# Mutating a nanobody against a bacterial OB-fold protein

The target was an OB-fold domain-containing protein from the bacterium Endozoicomonas.

Target sequence: MNKTLTAFLAASTIALTTGNAFAEYTGPGSTPKISDVASINKNPIDDTQVELTGYLTKKIDKETYLFSDGKDSIQVEIDSEDLPHVSINEKTQVKISGEVEAGSFETTEIEVEKISII

Starting nanobody sequence: QVQLVESGGGLVQPGGSLRLSCAASGFDFDDKLMNWVRQPPGKGLEWVSDINLDGTDKTYADSVEGRFTIIRDNDKKMVYLQMTSLKTEDTAVYYCARGYAYYNSDGFAFRFDYEGQGTQVTVSS

Predicted complex (target, then binder):
Amino acid sequence: MNKTLTAFLAASTIALTTGNAFAEYTGPGSTPKISDVASINKNPIDDTQVELTGYLTKKIDKETYLFSDGKDSIQVEIDSEDLPHVSINEKTQVKISGEVEAGSFETTEIEVEKISII
Amino acid sequence: QVQLVESGGGLVQPGGSLRLSCAASGFDFDDKLMNWVRQPPGKGLEWVSDINLDGTDKTYADSVEGRFTIIRDNDKKMVYLQMTSLKTEDTAVYYCARGYAYYNSDGFAFRFDYEGQGTQVTVSS
């Protein structure tokens, strides 16, 4: 019955990045970011980079939200310190970027690295 | 060990009222979106209602809005469904569930990772 586990964050101490902004390399060997929630849900590949525009439609846990791009929905993990420092709600359009967390026995979700209001 | 235990079902006449209870244990209940779902005889699961972590946001299926109220008590780790103006089509096994409902390209869908054993509600003359 329960093969879809509650979202569990893998590896809490992966890497500390410096605060420096880096230009993203887009040349040969780079992988395009996925920008469509339905594509992620249909073929979830762990560690895939995503950049999505849409809405945080519902808070489902302390740091877990449901995100919709208008066509499909996916759960996303956003540390509270990463949220915008102004109030947002289910009607605030946001852009999120981060990576897919997926596995055979895990709920697919996005580990959000950056969120901004559009 | 996660447990959800529903109670309060029974036989009631159309127009009547009933309050379902769900006792939760074995997890951090205060941090979870909670749901009521039901299974009418011979049919699939039907989402009824959800309630957010602190009880400030509640949503309902169109078929029950205005008649049912979802309530949570985080101190007691309880979820309730207050049902009024009951109809024969409300007859079902009712489950409380941890998880959420969402839209995808195929329509409205559910992801529940735990649910109880259910409690039978029968609305009949």

All structures and binding changes described here are a computational model's predictions, not experimental observations.

## 1. D113→H

The first variant carried D113→H, near the end of the binder's CDR3 loop (numbered sequentially, not by an antibody scheme), and its predicted affinity was essentially unchanged. Neither aspartate nor histidine made a lasting contact with the target, which probably explains the tolerance. Elsewhere, binder Y100 lost its hydrogen bond to target Q75 at no evident net cost. The starting sequence remained the working design.

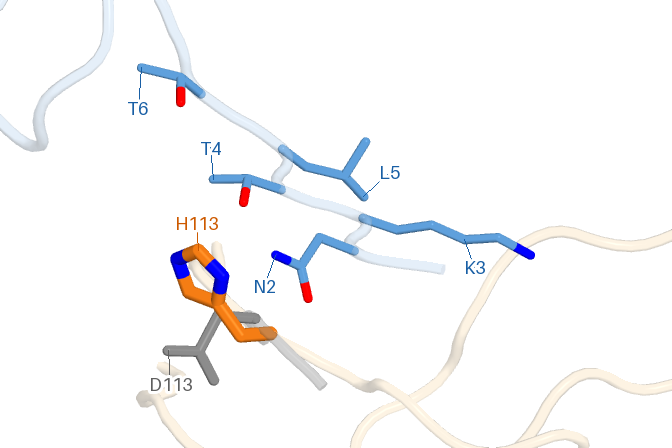
D113→H is shown with target residues N2 to T6, with the old side chain gray, the new one orange and the target's residues blue. In every panel, a dashed line is a polar contact in that particular model; the description keeps to bonds found in a majority of the models.

## 2. D31→L

In CDR1, D31→L brought a large predicted loss of affinity. The aspartate had rested against target K62 and formed a salt bridge with it, although it also lay near the negative charge of target D61. With leucine, the binder could not be placed reliably on the target. Losing the charge pair is one plausible cause, and disturbing the loop's shape is another. The mutation was dropped.

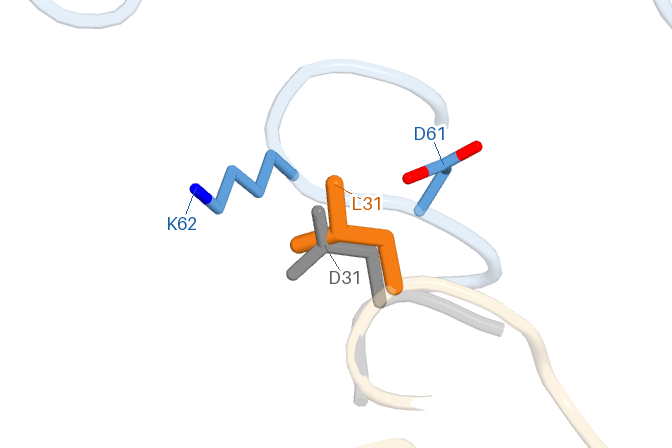
D31→L is overlaid on the working design's pose beside target D61 and K62.

## 3. D113→T

The mutation D113→T left predicted affinity about where it had been. Threonine, like the aspartate it replaced, formed no persistent interaction with the target. Three quite different side chains had now given similar results, suggesting that this position contributed little to the interface. The working design kept D113.

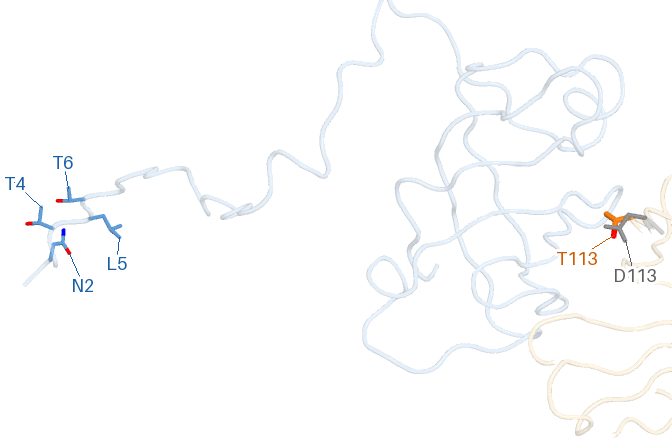
D113→T is shown with target N2, T4, L5 and T6.

## 4. L53→Q

With L53→Q in CDR2, predicted affinity rose. Leucine had made a hydrophobic contact with target I60, whereas glutamine lay against target K59 and hydrogen-bonded to its backbone. Binder D31 meanwhile stopped packing against target K62.

Glutamine can pack through its methylene groups while its terminal amide reaches a polar partner. Here, that combination was apparently worth more than the contact between two nonpolar side chains. This variant became the working design.

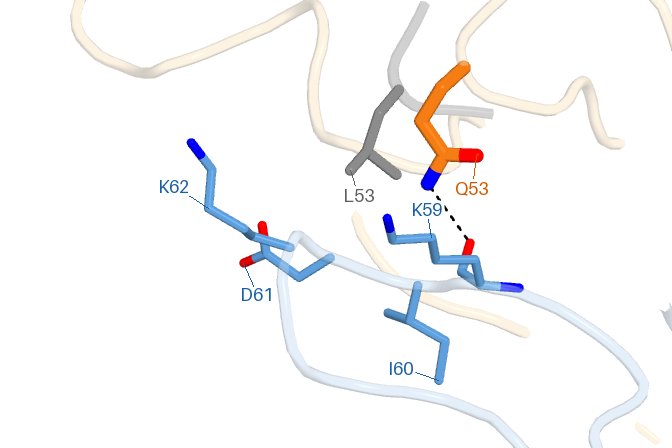
L53→Q is shown beside target K59, I60, D61 and K62.

## 5. N104→T

The CDR3 variant N104→T was expected to be a weaker binder than the working design. Both asparagine and threonine sat against target D72, and binder D31 regained its packing with target K62, so the contacts did not explain the loss. Threonine branches close to the backbone and may have suited the loop's conformation less well. N104 was retained.

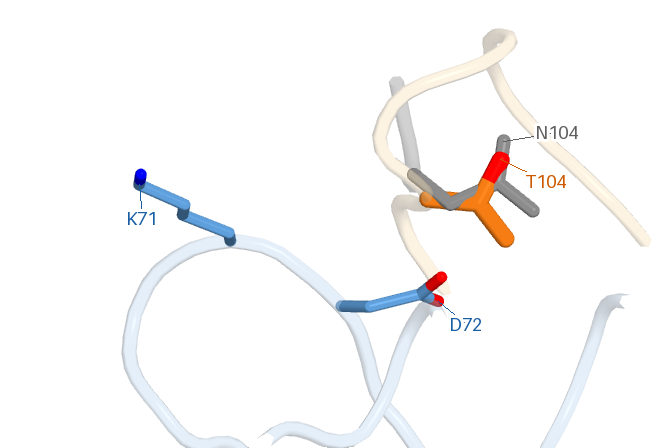
N104→T is shown with target K71 and D72.

## 6. Y102→S

Introducing Y102→S in CDR3 made predicted affinity fall sharply. The tyrosine had lain across target L66 and S73, while the serine variant yielded no dependable model of the complex. Serine keeps a hydroxyl group but has neither the reach nor the broad surface of an aromatic ring, so it probably could not cover this part of the target's strands. The working design kept Y102.

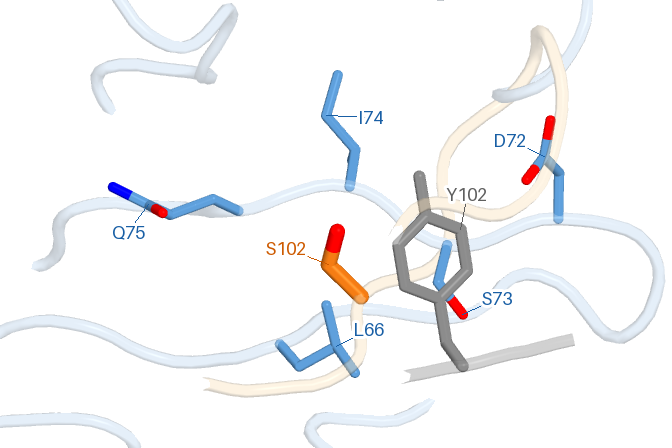
Y102→S is overlaid on the working design's pose with target L66 and D72 to Q75.

## 7. A101→L

At the neighbouring CDR3 position, A101→L produced a large predicted loss. Alanine had only grazed target K58 and L66, and with leucine the binding arrangement became uncertain. Light contact does not necessarily mean that there is room to spare. The larger side chain may have crowded the interface or displaced the binder's flanking Y100 and Y102. Alanine stayed.

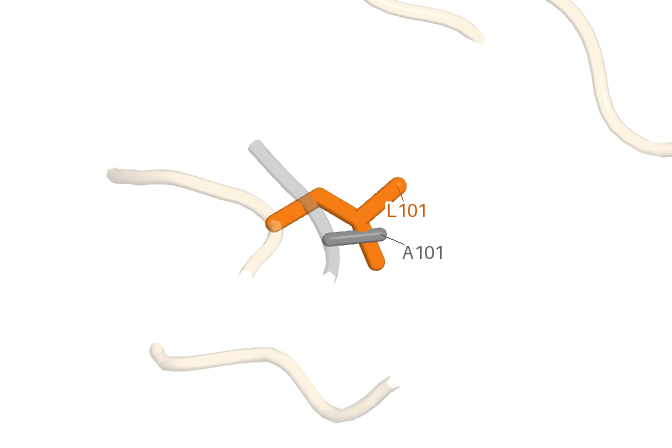
A101→L is shown with no target residue near enough to be drawn.

## 8. D31→N and Y100→H

This variant combined D31→N in CDR1 with Y100→H in CDR3 and was expected to be a much weaker binder. In the working design, D31 lay near the like-charged target D61, while Y100 packed against target I60, L66 and Q75 and hydrogen-bonded to Q75. No trustworthy placement emerged for the variant.

Asparagine might have eased the charge repulsion, while the smaller, more polar histidine might have covered the hydrophobic residues poorly. Because the mutations came together, neither could be assigned the loss, and neither was kept.

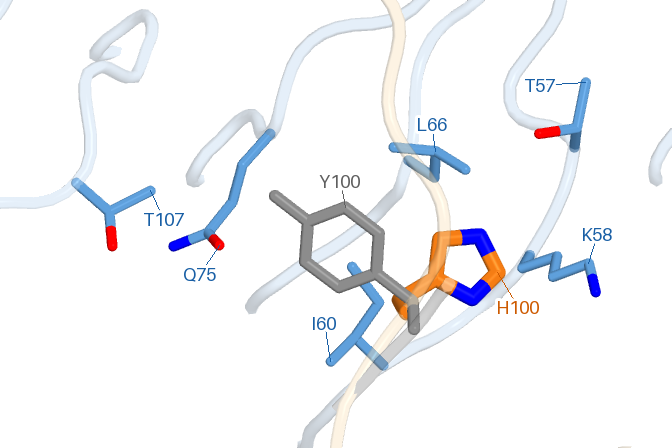
Y100→H is overlaid on the working design's pose among target residues including I60, L66 and Q75.

## 9. D31→P

Predicted affinity fell steeply with D31→P. The mutation removed a negative charge from beside target D61, yet the binder no longer had a well-defined position on the target. Proline restricts the backbone and lacks an amide hydrogen, so it may have distorted CDR1. Since leucine had also fared badly, the aspartate itself may have offered something that its contacts did not fully reveal. D31 was retained.

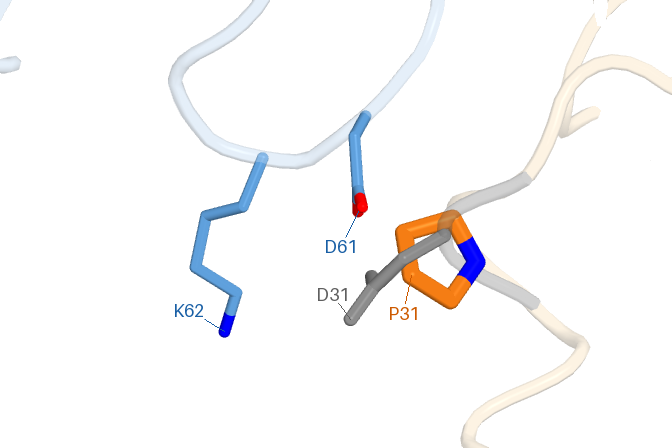
D31→P is overlaid on the working design's pose next to target D61 and K62.

## 10. R111→N

Further along CDR3, R111→N gave a predicted gain in affinity. Arginine had leaned against target T107, whereas asparagine formed a hydrogen bond with that loop residue. A short, neutral amide can donate or accept a hydrogen bond and has less flexibility to lose on binding, which may have made it a better partner for threonine. N111 joined Q53 in the working design.

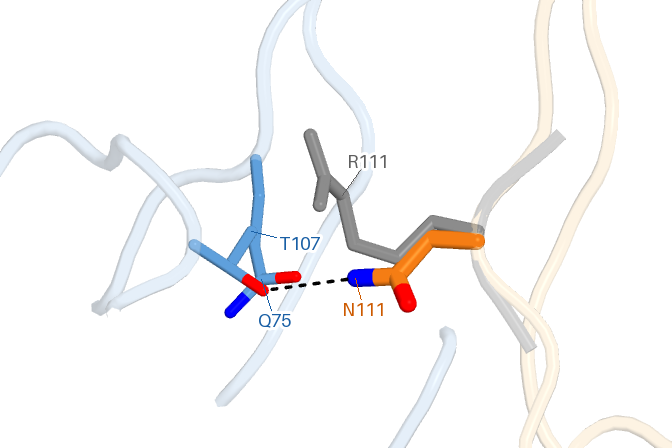
R111→N is shown with target Q75 and T107.

## 11. Y103→V

Predicted affinity held roughly steady after Y103→V in CDR3. Tyrosine and valine each only brushed target K71, although the binder shifted its position on the target. Unlike the adjacent Y102, this tyrosine seemed to supply little useful packing. With no advantage predicted, the mutation was not carried forward.

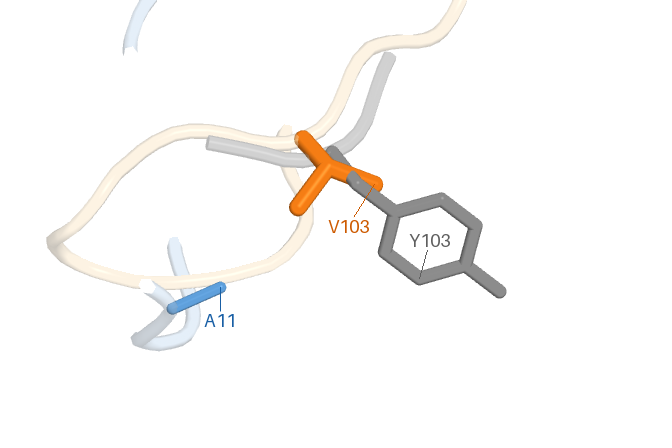
Y103→V is shown with target A11, with the earlier binder overlaid on the variant's pose.

## 12. Q53→Y and Y100→M

Pairing Q53→Y in CDR2 with Y100→M in CDR3 led to a large predicted loss. Q53 had hydrogen-bonded to the backbone of target K59, and Y100 had covered target I60, L66 and Q75 while bonding to the last of these. The new contacts could not be established because the modelled complex was unreliable.

A bulky tyrosine may not reproduce glutamine's hydrogen-bond geometry, and methionine offers neither a flat ring nor a hydroxyl group. Either mutation, or both, could have been responsible. Both were discarded.

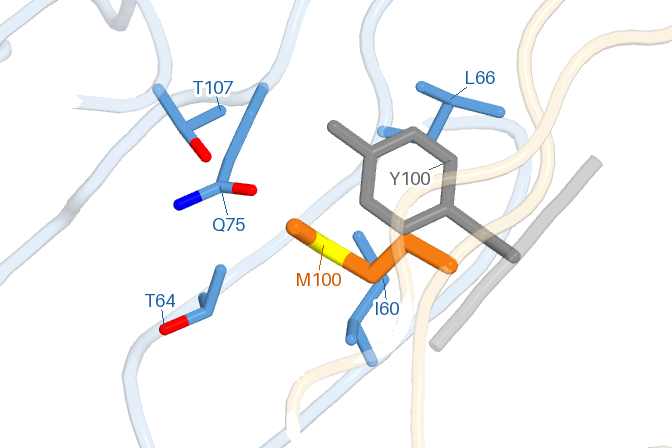
Y100→M is overlaid on the working design's pose with target I60, T64, L66, Q75 and T107.

## 13. A101→V

With A101→V, predicted affinity fell. Alanine had made marginal contact with target L66, and valine made similarly faint contact with K58 and L66. Binder S105 also gained a hydrogen bond between its backbone and that of target K71, so the contacts offered no clear cause.

The trend was more informative, since valine was unfavorable and the larger leucine had been much more so. This suggested a size limit at position 101, which remained alanine.

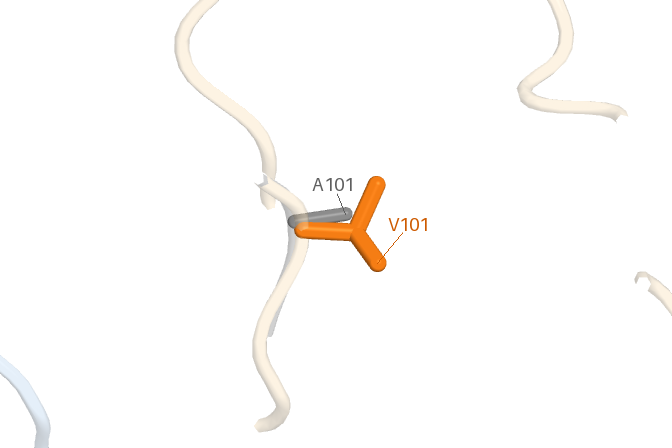
A101→V is shown without target residues, none being close enough to draw.

## 14. Y100→L

The single mutation Y100→L was expected to make a far weaker binder. It removed the ring that had packed against target I60, L66 and Q75, along with the hydroxyl available to bond to Q75, and no convincing bound arrangement was found.

This variant isolated position 100 and indicated that hydrophobicity alone was insufficient. Because the Q75 hydrogen bond had disappeared in variant 1 without a net penalty, the ring's size and shape may have mattered more than that bond. Y100 was kept.

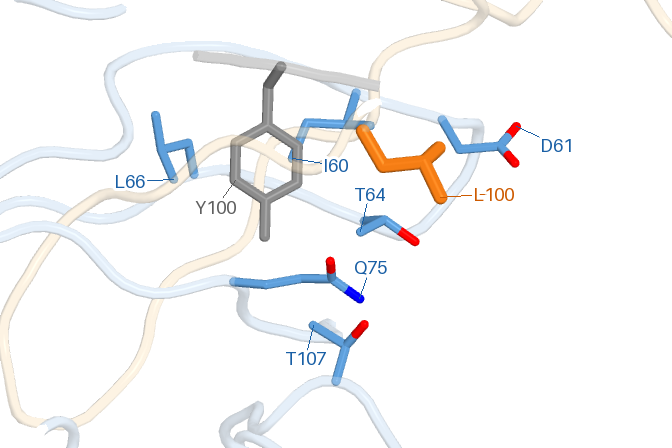
Y100→L is overlaid on the working design's pose among target residues including I60, L66 and Q75.

## 15. D31→N and Y102→F

Two conservative mutations, D31→N and Y102→F, together caused a steep fall in predicted affinity. N31 packed against target K62 and removed the like-charge pairing with target D61, while F102 preserved tyrosine's contacts with target L66 and S73.

Nothing in these contacts accounted for so large a loss. The charge of D31, the hydroxyl of Y102 or both may have mattered, but neither mutation was tested alone. The working design stayed as it was.

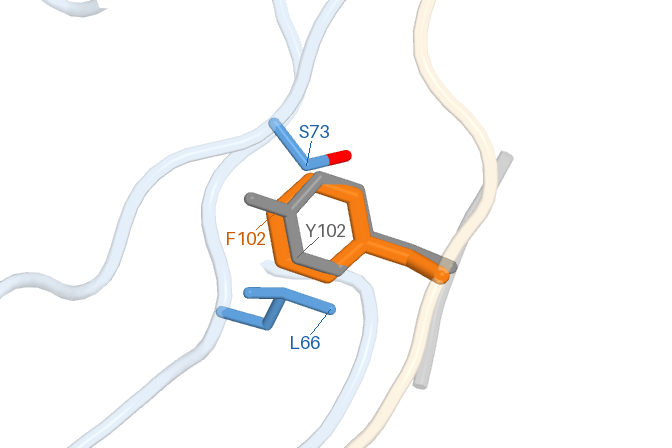
Y102→F is shown beside target L66 and S73.

## 16. D50→A

At the base of CDR2, D50→A resulted in a large predicted loss. The aspartate had formed a salt bridge with K58 on a target strand, and the alanine variant could not be positioned with any certainty. A methyl group cannot balance lysine's positive charge, so the mutation probably removed an important anchor. D50 was retained.

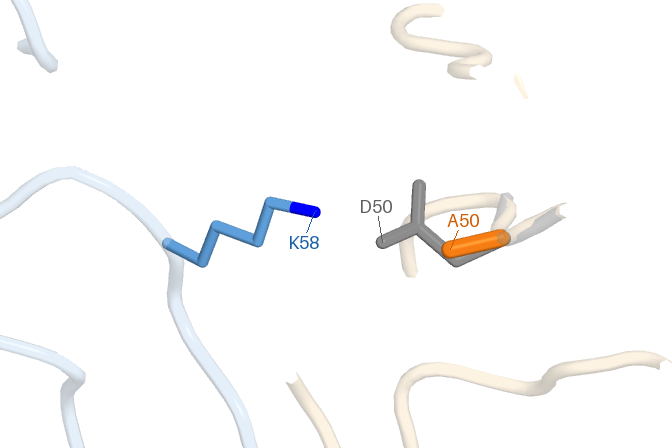
D50→A is overlaid on the working design's pose with target K58.

## 17. A109→G and F110→L

The variant with adjacent CDR3 mutations A109→G and F110→L was expected to be a stronger binder. Neither position engaged the target consistently before or after the change, and binder Y102 lost its packing against target S73, so direct contacts did not explain the gain. Glycine's flexibility or leucine's smaller bulk may have let the loop settle more favorably, but their effects could not be separated. Both entered the working design.

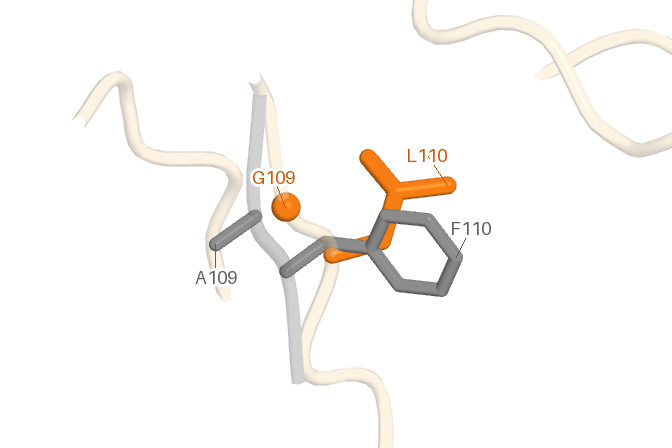
A109→G and F110→L are shown with no target residue close enough to be drawn.

## The final design

The best design overall carried L53→Q, A109→G, F110→L and R111→N. It was expected to be a much stronger binder than the starting nanobody, and its interface was modelled with confidence.

Final sequence: QVQLVESGGGLVQPGGSLRLSCAASGFDFDDKLMNWVRQPPGKGLEWVSDINQDGTDKTYADSVEGRFTIIRDNDKKMVYLQMTSLKTEDTAVYYCARGYAYYNSDGFGLNFDYEGQGTQVTVSS

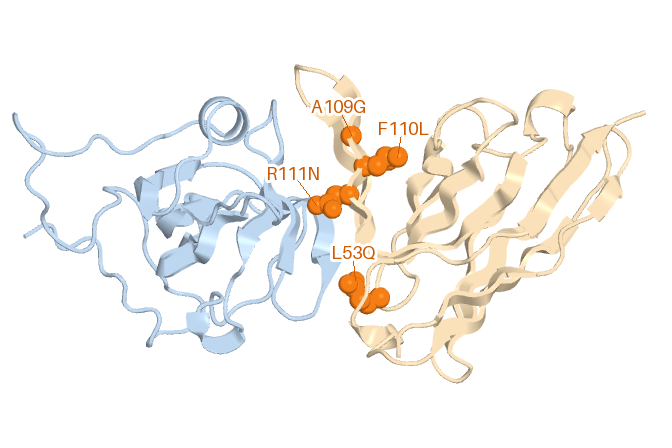
The whole final complex is shown with the target pale blue, the binder pale orange and the side chains that differ from the start as orange spheres.

## What this target wants from a binder

The predictions favored a binder that engaged the target strand from K58 to D61 through complementary charges and backbone hydrogen bonds. An acidic residue at binder position 50 paired with target K58, and the amide of binder Q53 reached the backbone of target K59. Binder K32 formed a salt bridge with target D61, and binder L33 packed against target I60 and bonded to its backbone, although neither K32 nor L33 was varied.

In CDR3, the predictions favored tyrosine at 100 to cover target I60, L66 and Q75, with a small alanine at 101. Tyrosine was also preferred at 102 when tested, though its packing was no longer evident in the final complex. Asparagine suited position 104, beside target D72 and S73, and position 111, beside target T107. G109 and L110 were favored as a pair, probably acting indirectly, while positions 103 and 113 tolerated the replacements tried.

The changes to avoid, by these predictions, were removing the charge at binder position 50, enlarging 101, replacing Y100, shrinking Y102 to serine and placing threonine at 104. Binder D31 was also best left alone: despite its proximity to a negative charge on the target, every variant that replaced it showed a large predicted loss.